An aspartate on a strand of the target, a PRC-barrel domain-containing protein from unclassified Euryarchaeota, placed a negative charge right beside a patch of isoleucine, leucine and valine side chains. A helical minibinder of 64 residues lay across this mixed surface, and each candidate below was made by editing the running best, initially the starting design. All structures and outcomes described here were computed predictions rather than measurements, and real binding could differ.

Target sequence: MGRLADGSPGHGLVGKAVVDTEGIELGYVMTEDDRFLTVGEGPMGSMQLGKRFVDRVADRVLLKGTIVEMFNGLNVIDSAGEFVGIVRDTIETEDTWDSILVEDEEGEMVVVVLEDIKAIDEFVELDVTGDELYATSGG

Starting binder sequence: SLLDRRIEEAVRRIRVVGEILDERGISFEDYLRRALPRYAEKYKREAGFDPEEVERRVLEALAQ

Here is the predicted structure of the unmutated complex.
Amino acid sequence: MGRLADGSPGHGLVGKAVVDTEGIELGYVMTEDDRFLTVGEGPMGSMQLGKRFVDRVADRVLLKGTIVEMFNGLNVIDSAGEFVGIVRDTIETEDTWDSILVEDEEGEMVVVVLEDIKAIDEFVELDVTGDELYATSGG
Amino acid sequence: SLLDRRIEEAVRRIRVVGEILDERGISFEDYLRRALPRYAEKYKREAGFDPEEVERRVLEALAQ
């Protein structure tokens, strides 16, 4: 769907692949509203992506840059509203986005998988608390 | 089978991520603890597979 109303109710971006400028797939549009695309592979396990990242719509939703170019430097806030760190890199495997790498205040890098991300717009909002990210080993 | 193919796909992707994390000195164990439920829930959602079996089989394959 274009920015103008070119389709009937129920038409739009749903079903289109969301890709960065290198062709890396983030997922496909499950739903949309005025600010966000819900991007995922099915009805559960999806995230909201701010429409500010969309460059244009054709047979696919084309984003403004590469995944790392768009998300590097964003603050990461957990589900309790606590600051976790800053996005410093992203990991893509073959043709799809896998995770982000977040640098915390101590300079430690933590990997955050897509399923832990609730939304990305002006900042990354997580579905989990920071404790859940770090609770994997007390070792 | 479809389950076998899904397990092989998950293992392959996890290993690629593991190589990237290892090069950067980032904990693969921390990643794996988060990634296994991701694949298990995905495959339950897509095809109804038992998430405990998916996690077990992915772990077994990674141990090889």

That aspartate, target D98, met Y31 and R38 from the binder's second helix and V17 from its first. Binder V17, I20, I26 and Y31 covered the nonpolar patch of target I91, L101, V111 and V113. Around it, binder R12, R24 and R34 formed salt bridges with target E94, D89 and D116, respectively.

## Candidate 1: R13→M

The edit R13→M, in the binder's first helix, made predicted binding far weaker. The arginine had donated hydrogen bonds to target T93 and T96, and with methionine the binder could not be placed reliably. Methionine is long and flexible but has no side-chain donor, so the loss of those bonds was a plausible cause.

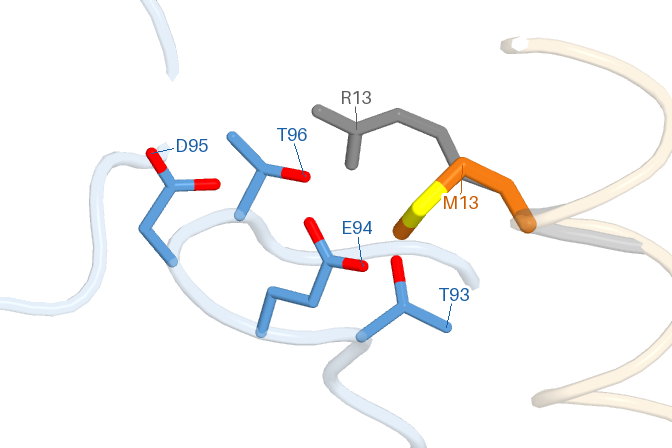
Binder R13→M, laid onto the earlier pose near target T93, E94, D95 and T96, with the old side chain in gray, the new one in orange and target residues in blue. Each close-up shows one of several predicted models, with close polar atoms joined by dashes; the discussion ignores those that don't recur across predictions.

## Candidate 2: R13→L

Leucine at the same position, R13→L, was also far inferior by the score. It could not replace the arginine's bonds to the target threonines, and no convincing complex emerged. Together with the methionine result, this suggested that nonpolar bulk was a poor substitute for hydrogen bonding here.

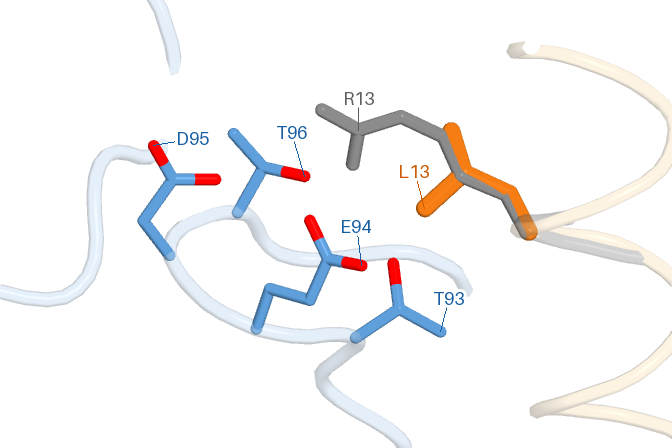
Binder R13→L, overlaid on the earlier pose beside target T93, E94, D95 and T96.

## Candidate 3: E46→N

E46→N, in the second helix, was predicted to destabilize the complex. Neither side chain made a lasting contact with the target, yet the binder shifted: its Y31 no longer rested against target D98, nor its R34 against target V113. The contacts at the edited position did not explain this movement.

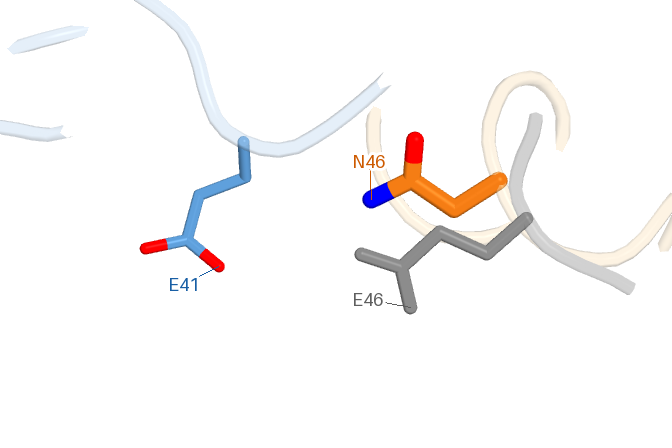
Binder E46→N, shown with target E41.

## Candidate 4: L21→F

Predicted binding was much weaker after L21→F in the first helix. The leucine had only grazed target I91 and L101, while the phenylalanine variant had no dependable placement. A light contact need not imply spare room, and the rigid ring may have been too large for the space.

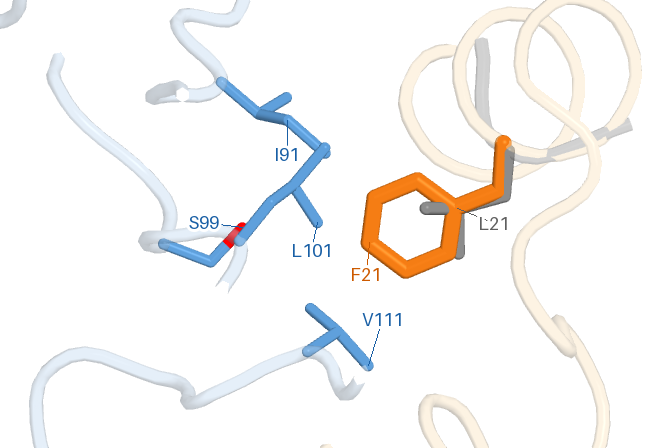
Binder L21→F, superimposed on the earlier pose with target I91, S99, L101 and V111.

## Candidate 5: Y31→M and R38→F

Together, Y31→M and R38→F in the second helix were predicted to destabilize the complex severely. Binder Y31 had hydrogen-bonded to target D98 while lying against V111 and V113, and binder R38 had engaged both the charge and the backbone of D98. With both replaced, the binding arrangement became uncertain. Stripping polar partners from a carboxylate was probably costly, although the pair did not reveal each edit's share.

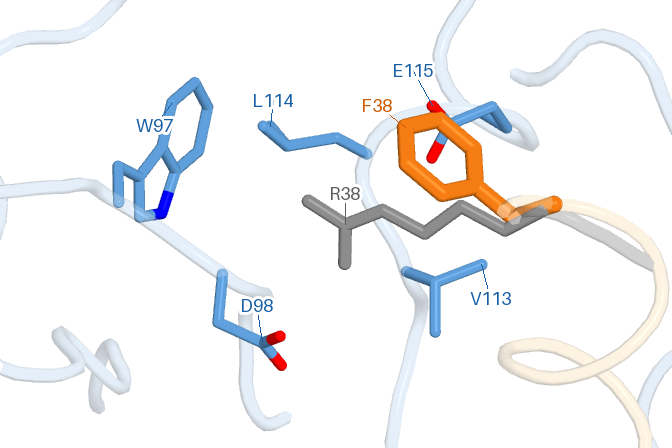
Binder R38→F, laid onto the earlier pose near target W97, D98, V113 and E115.

## Candidate 6: L21→W

L21→W proved far inferior by the score. Where leucine had lightly met target I91 and L101, tryptophan left the binder without a credible position. Both aromatic replacements had now fared badly, which pointed to a size limit where the first helix crossed the target's strands.

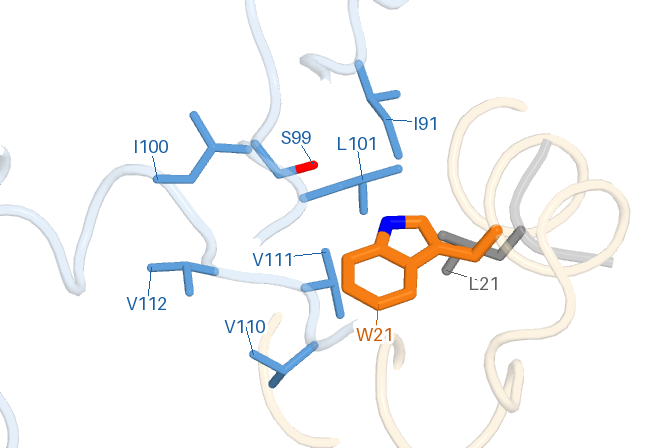
Binder L21→W, overlaid on the earlier pose among target I91, S99, L101 and V111.

## Candidate 7: Y31→F

With Y31→F alone, predicted binding was far weaker. Phenylalanine kept the ring that had covered target V111 and V113 but lacked the hydroxyl that had bonded to D98, and the complex was no longer well defined. Because only that hydroxyl was removed, this was good evidence that the hydrogen bond mattered.

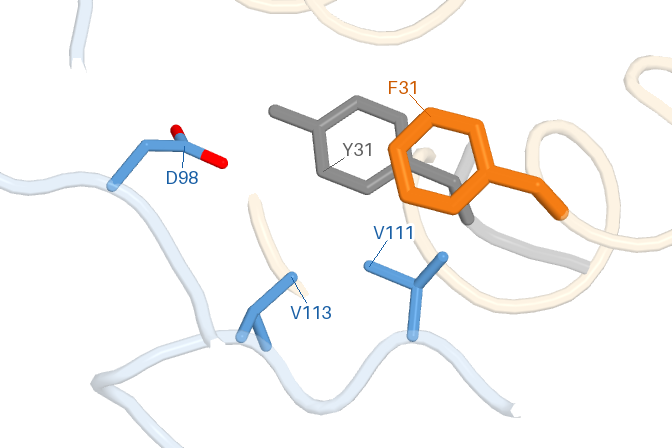
Binder Y31→F beside target D98, V111 and V113.

## Candidate 8: R38→H

R38→H was predicted to stabilize the complex, and this candidate became the running best. The arginine had formed a salt bridge with target D98, bonded to its backbone and leaned on E115. Histidine gave up D98, stayed against E115 and gained close contact and a hydrogen bond with target D116. The shorter polar ring apparently suited this acidic helical stretch, and the old salt bridge turned out to be dispensable.

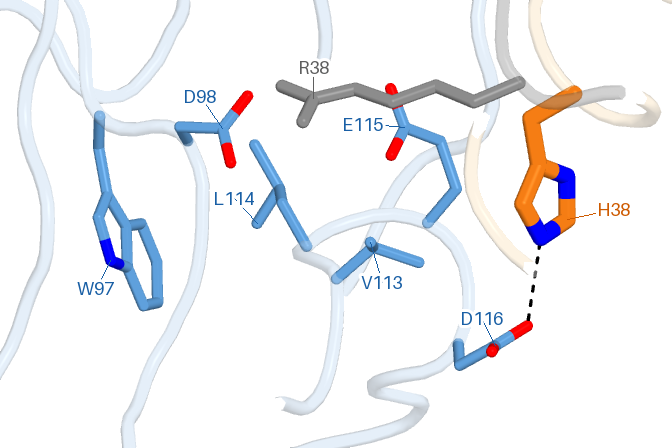
Binder R38→H with target D98, V113, E115 and D116.

## Candidate 9: I20→K and I26→W

Combining I20→K in the first helix with I26→W in the following loop greatly weakened predicted binding. Binder I20 had covered target I91, and binder I26 had nestled against target L101 and M109. The variant found no reliable fit. A charge facing nonpolar surface, a bulky ring in the loop, or both could have been responsible.

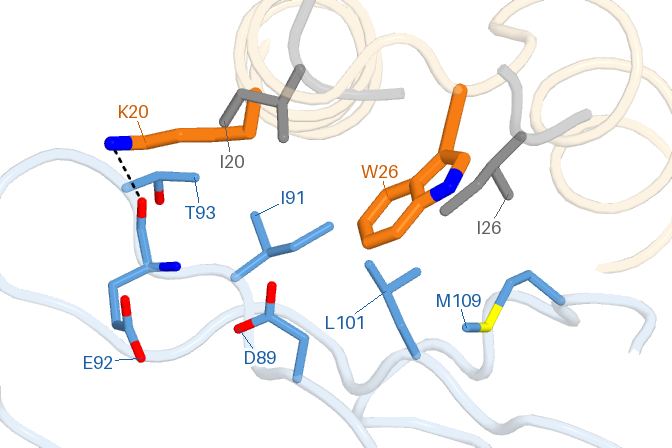
Binder I20→K and I26→W near target D89, I91, L101 and M109.

## Candidate 10: D30→N

By the score, D30→N in the second helix was far inferior to the running best. The aspartate had merely brushed target L133 and Y134, yet with asparagine the binder's placement became doubtful. Such faint contacts did not account for so large an effect. Since the side chains are similar in shape, charge or hydrogen-bond acceptance may have mattered.

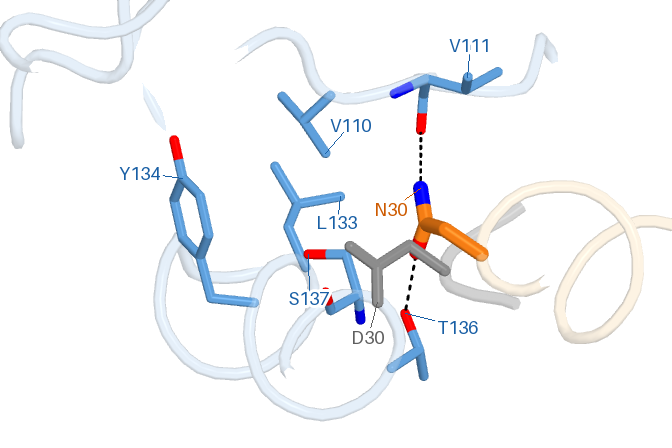
Binder D30→N near target V111, L133, Y134 and T136.

## Candidate 11: D22→A and D30→N

Pairing D22→A in the first helix with D30→N was predicted to destabilize the complex greatly. Binder D22 had no persistent target partner, D30 had only skimmed target L133 and Y134, and again no trustworthy arrangement appeared. D30→N had been enough to do this alone, so the pair showed only that D22→A did not rescue it.

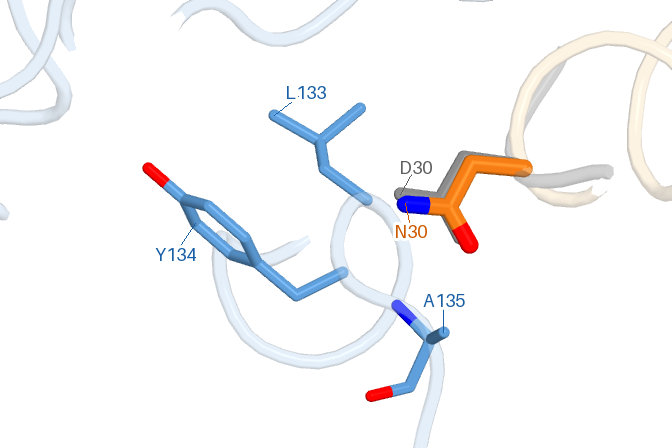
Binder D30→N with target L133, Y134 and A135.

## Candidate 12: D30→S and L36→P

Predicted binding was weaker with D30→S and L36→P, both in the second helix. The serine lightly touched target V111, L133 and T136, while binder position 36 had no regular target contact before or after. Elsewhere, binder R13 moved its hydrogen bond from target T96 to T93, binder H38 switched from target D116 to E115, and binder R34 gained a salt bridge with E115. Proline tends to distort helices and may have caused this rearrangement, but its effect could not be separated from the loss of the aspartate.

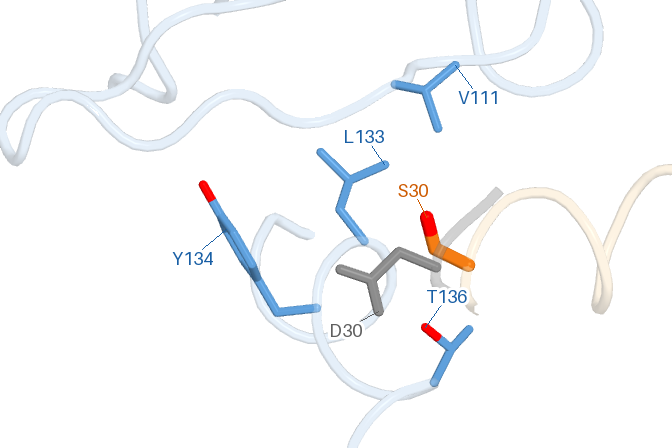
Binder D30→S beside target V111, L133, Y134 and T136.

## Candidate 13: V17→Y and R24→S

The first-helix edits V17→Y and R24→S gave a candidate that was much inferior by the score. The compact valine had sat against target I91 and D98, and the arginine had paired with target D89. Afterwards the binder had no clear position. Tyrosine may have crowded the middle of the interface, and serine could not supply the salt bridge, so either edit could have done the damage.

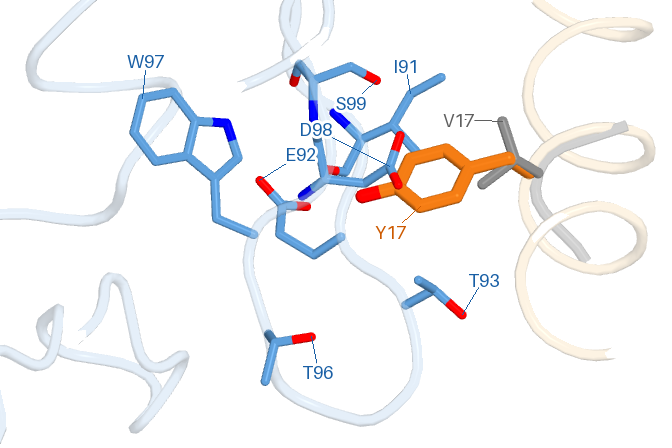
Binder V17→Y, superimposed on the earlier pose near target I91, T93, D98 and S99.

## Candidate 14: V16→E

V16→E, in the first helix, led to far weaker predicted binding. The valine had made only glancing contact with target T93, but the glutamate variant could not be positioned with any certainty. Lost packing seemed too small an explanation, and repulsion from nearby target E94 was a possible cause.

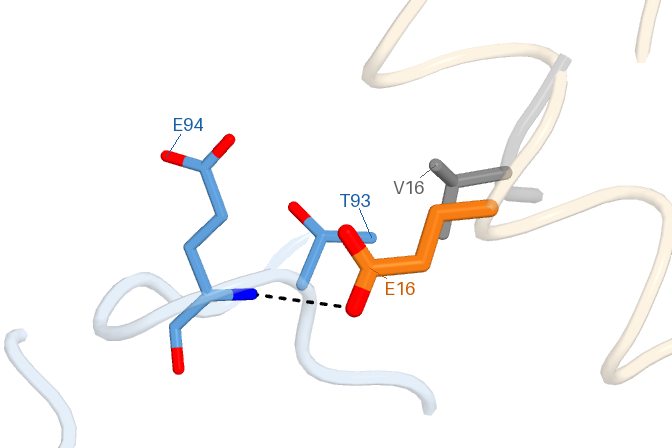
Binder V16→E next to target T93 and E94.

## Candidate 15: R13→H and R33→F

Predicted binding was stronger with R13→H and R33→F, and both joined H38 in the running best. Just before these edits, binder R13 had formed a salt bridge with target E94 and a hydrogen bond to T96. Histidine instead lay against target T93 and bonded to D98, something the methionine and leucine side chains could not have done.

In the second helix, binder R33 had scarcely reached target Y134, A135 and T136, whereas phenylalanine settled onto Y134, A135 and G138. A new polar partner for D98 and fuller packing near the target's C-terminus were both plausible gains, but neither edit was tested alone.

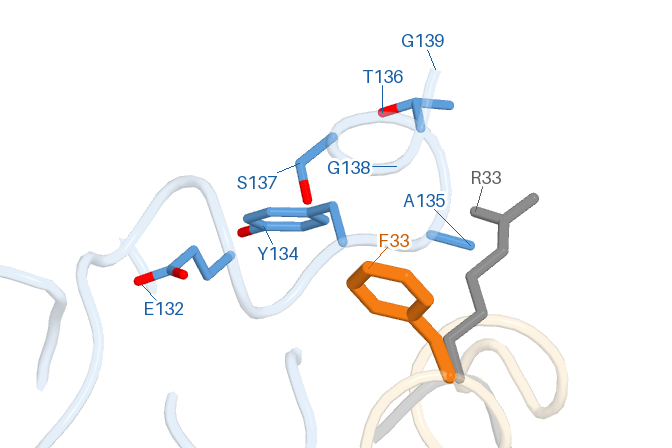
Binder R33→F with target Y134, A135, T136 and G138.

## Candidate 16: D30→F and R34→I

D30→F with R34→I was predicted to destabilize the complex sharply. In the running best, binder D30 now rested on target Y134 and accepted a hydrogen bond from the backbone of A135. Binder R34, one helical turn along, stretched over target V113 and L133 and formed a salt bridge with D116. The nonpolar replacements could make neither polar link, which may explain why no reliable complex was obtained.

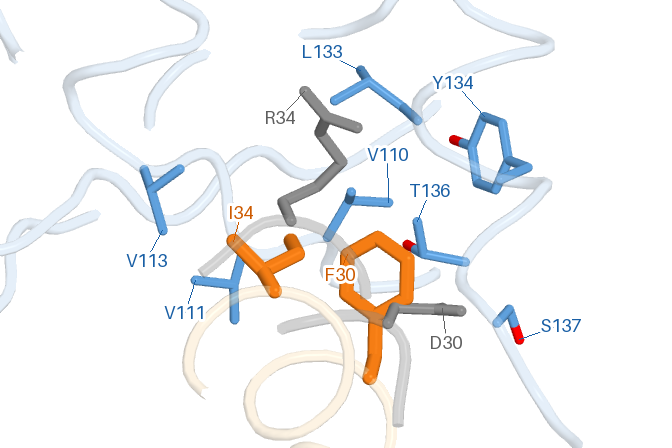
Binder D30→F and R34→I among target V111, V113, L133 and Y134.

## Candidate 17: F33→Y and R34→K

The candidate carrying F33→Y and R34→K was far inferior by the score. Binder F33 had lain against target Y134, A135 and G138, and binder R34 had paired with target D116, but the variant's placement was unresolved. Lysine kept the charge while losing arginine's reach and flat bonding group, and tyrosine added a hydroxyl to a packed ring. At least one of these conservative edits, or their combination, seemed to be poorly tolerated.

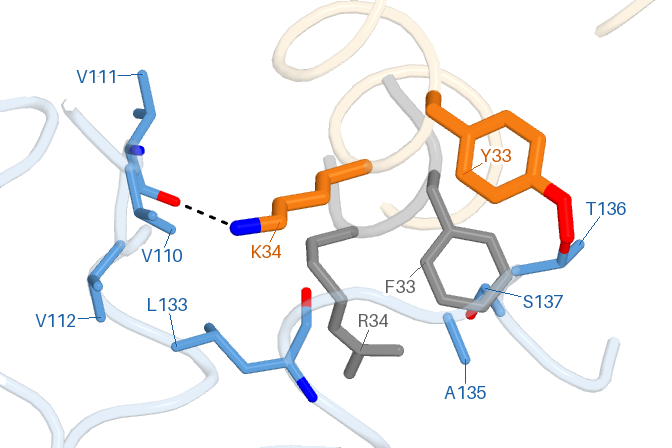
Binder F33→Y and R34→K near target V111, L133, A135 and T136.

## Candidate 18: A35→K

A35→K, in the second helix, was superior by the score and was carried into the running best. Alanine had hardly reached target V113. Lysine laid its chain against target V113 and E115 and formed salt bridges with D98 and E115. Its hydrocarbon stem and charged tip appeared well matched to a spot where a valine sat between acidic residues.

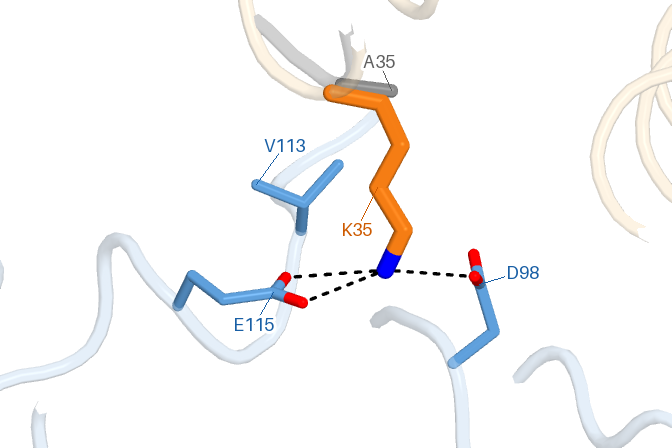
Binder A35→K with target D98, V113 and E115.

## Candidate 19: F33→V

F33→V left predicted binding essentially unchanged, and the running best kept its phenylalanine. Valine retained contact with target A135 but not Y134 or G138, and binder R34 lost its packing against target L133. The ring's wider contact therefore seemed to add little, a caution against crediting it for the gain in candidate 15.

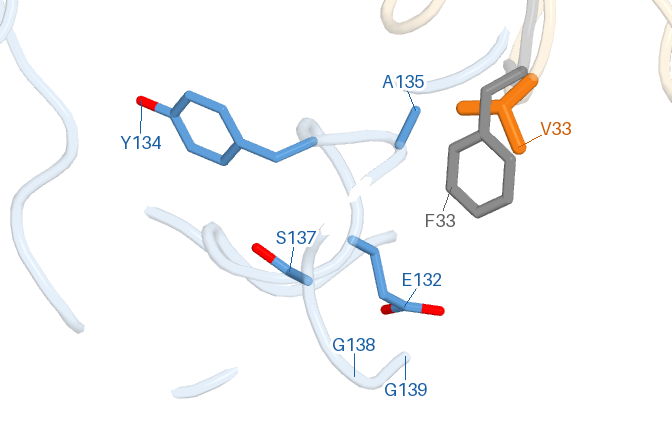
Binder F33→V beside target Y134, A135 and G138.

## The resulting design

The best design overall was candidate 18, which carried R13→H, R33→F, A35→K and R38→H. Its predicted binding was far stronger than that of the starting design, and its interface was modelled with confidence.

Final binder sequence: SLLDRRIEEAVRHIRVVGEILDERGISFEDYLFRKLPHYAEKYKREAGFDPEEVERRVLEALAQ

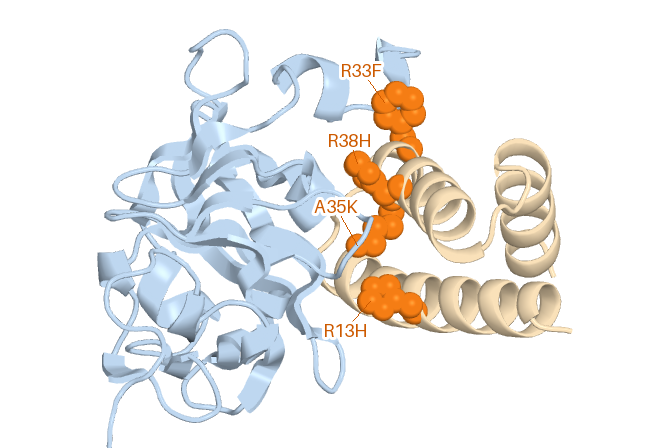
The whole final complex, with the target in pale blue, the binder in pale orange and the side chains that differ from the start as orange spheres.

## What this target wanted from a binder

The predictions favored surrounding target D98 with polar partners: the hydroxyl of binder Y31, a hydrogen-bonding side chain such as histidine at position 13, and a lysine at position 35 that also reached target E115. Beside these, binder R34 and H38 engaged target D116, with histidine preferred to arginine at position 38. Binder R24 and K42 added salt bridges to target D89 and E41, although neither was tested alone.

Over target I91, L101, M109 and V111, the favored design kept aliphatic side chains at binder V17, I20, L21 and I26. Near the target's C-terminus, the predictions preferred aspartate at binder position 30, which ended up bonded to the backbone of target A135, while binder position 33 accepted phenylalanine or valine about equally.

The clearest things to avoid in the binder, each shown by single edits, were aromatic rings at position 21, methionine or leucine at 13, glutamate at 16, asparagine at 30 or 46, and removal of the Y31 hydroxyl. Replacements of binder V17, I20, R24, I26 and R34, and a proline at 36, were disfavored only in pairs, so their individual costs remained uncertain.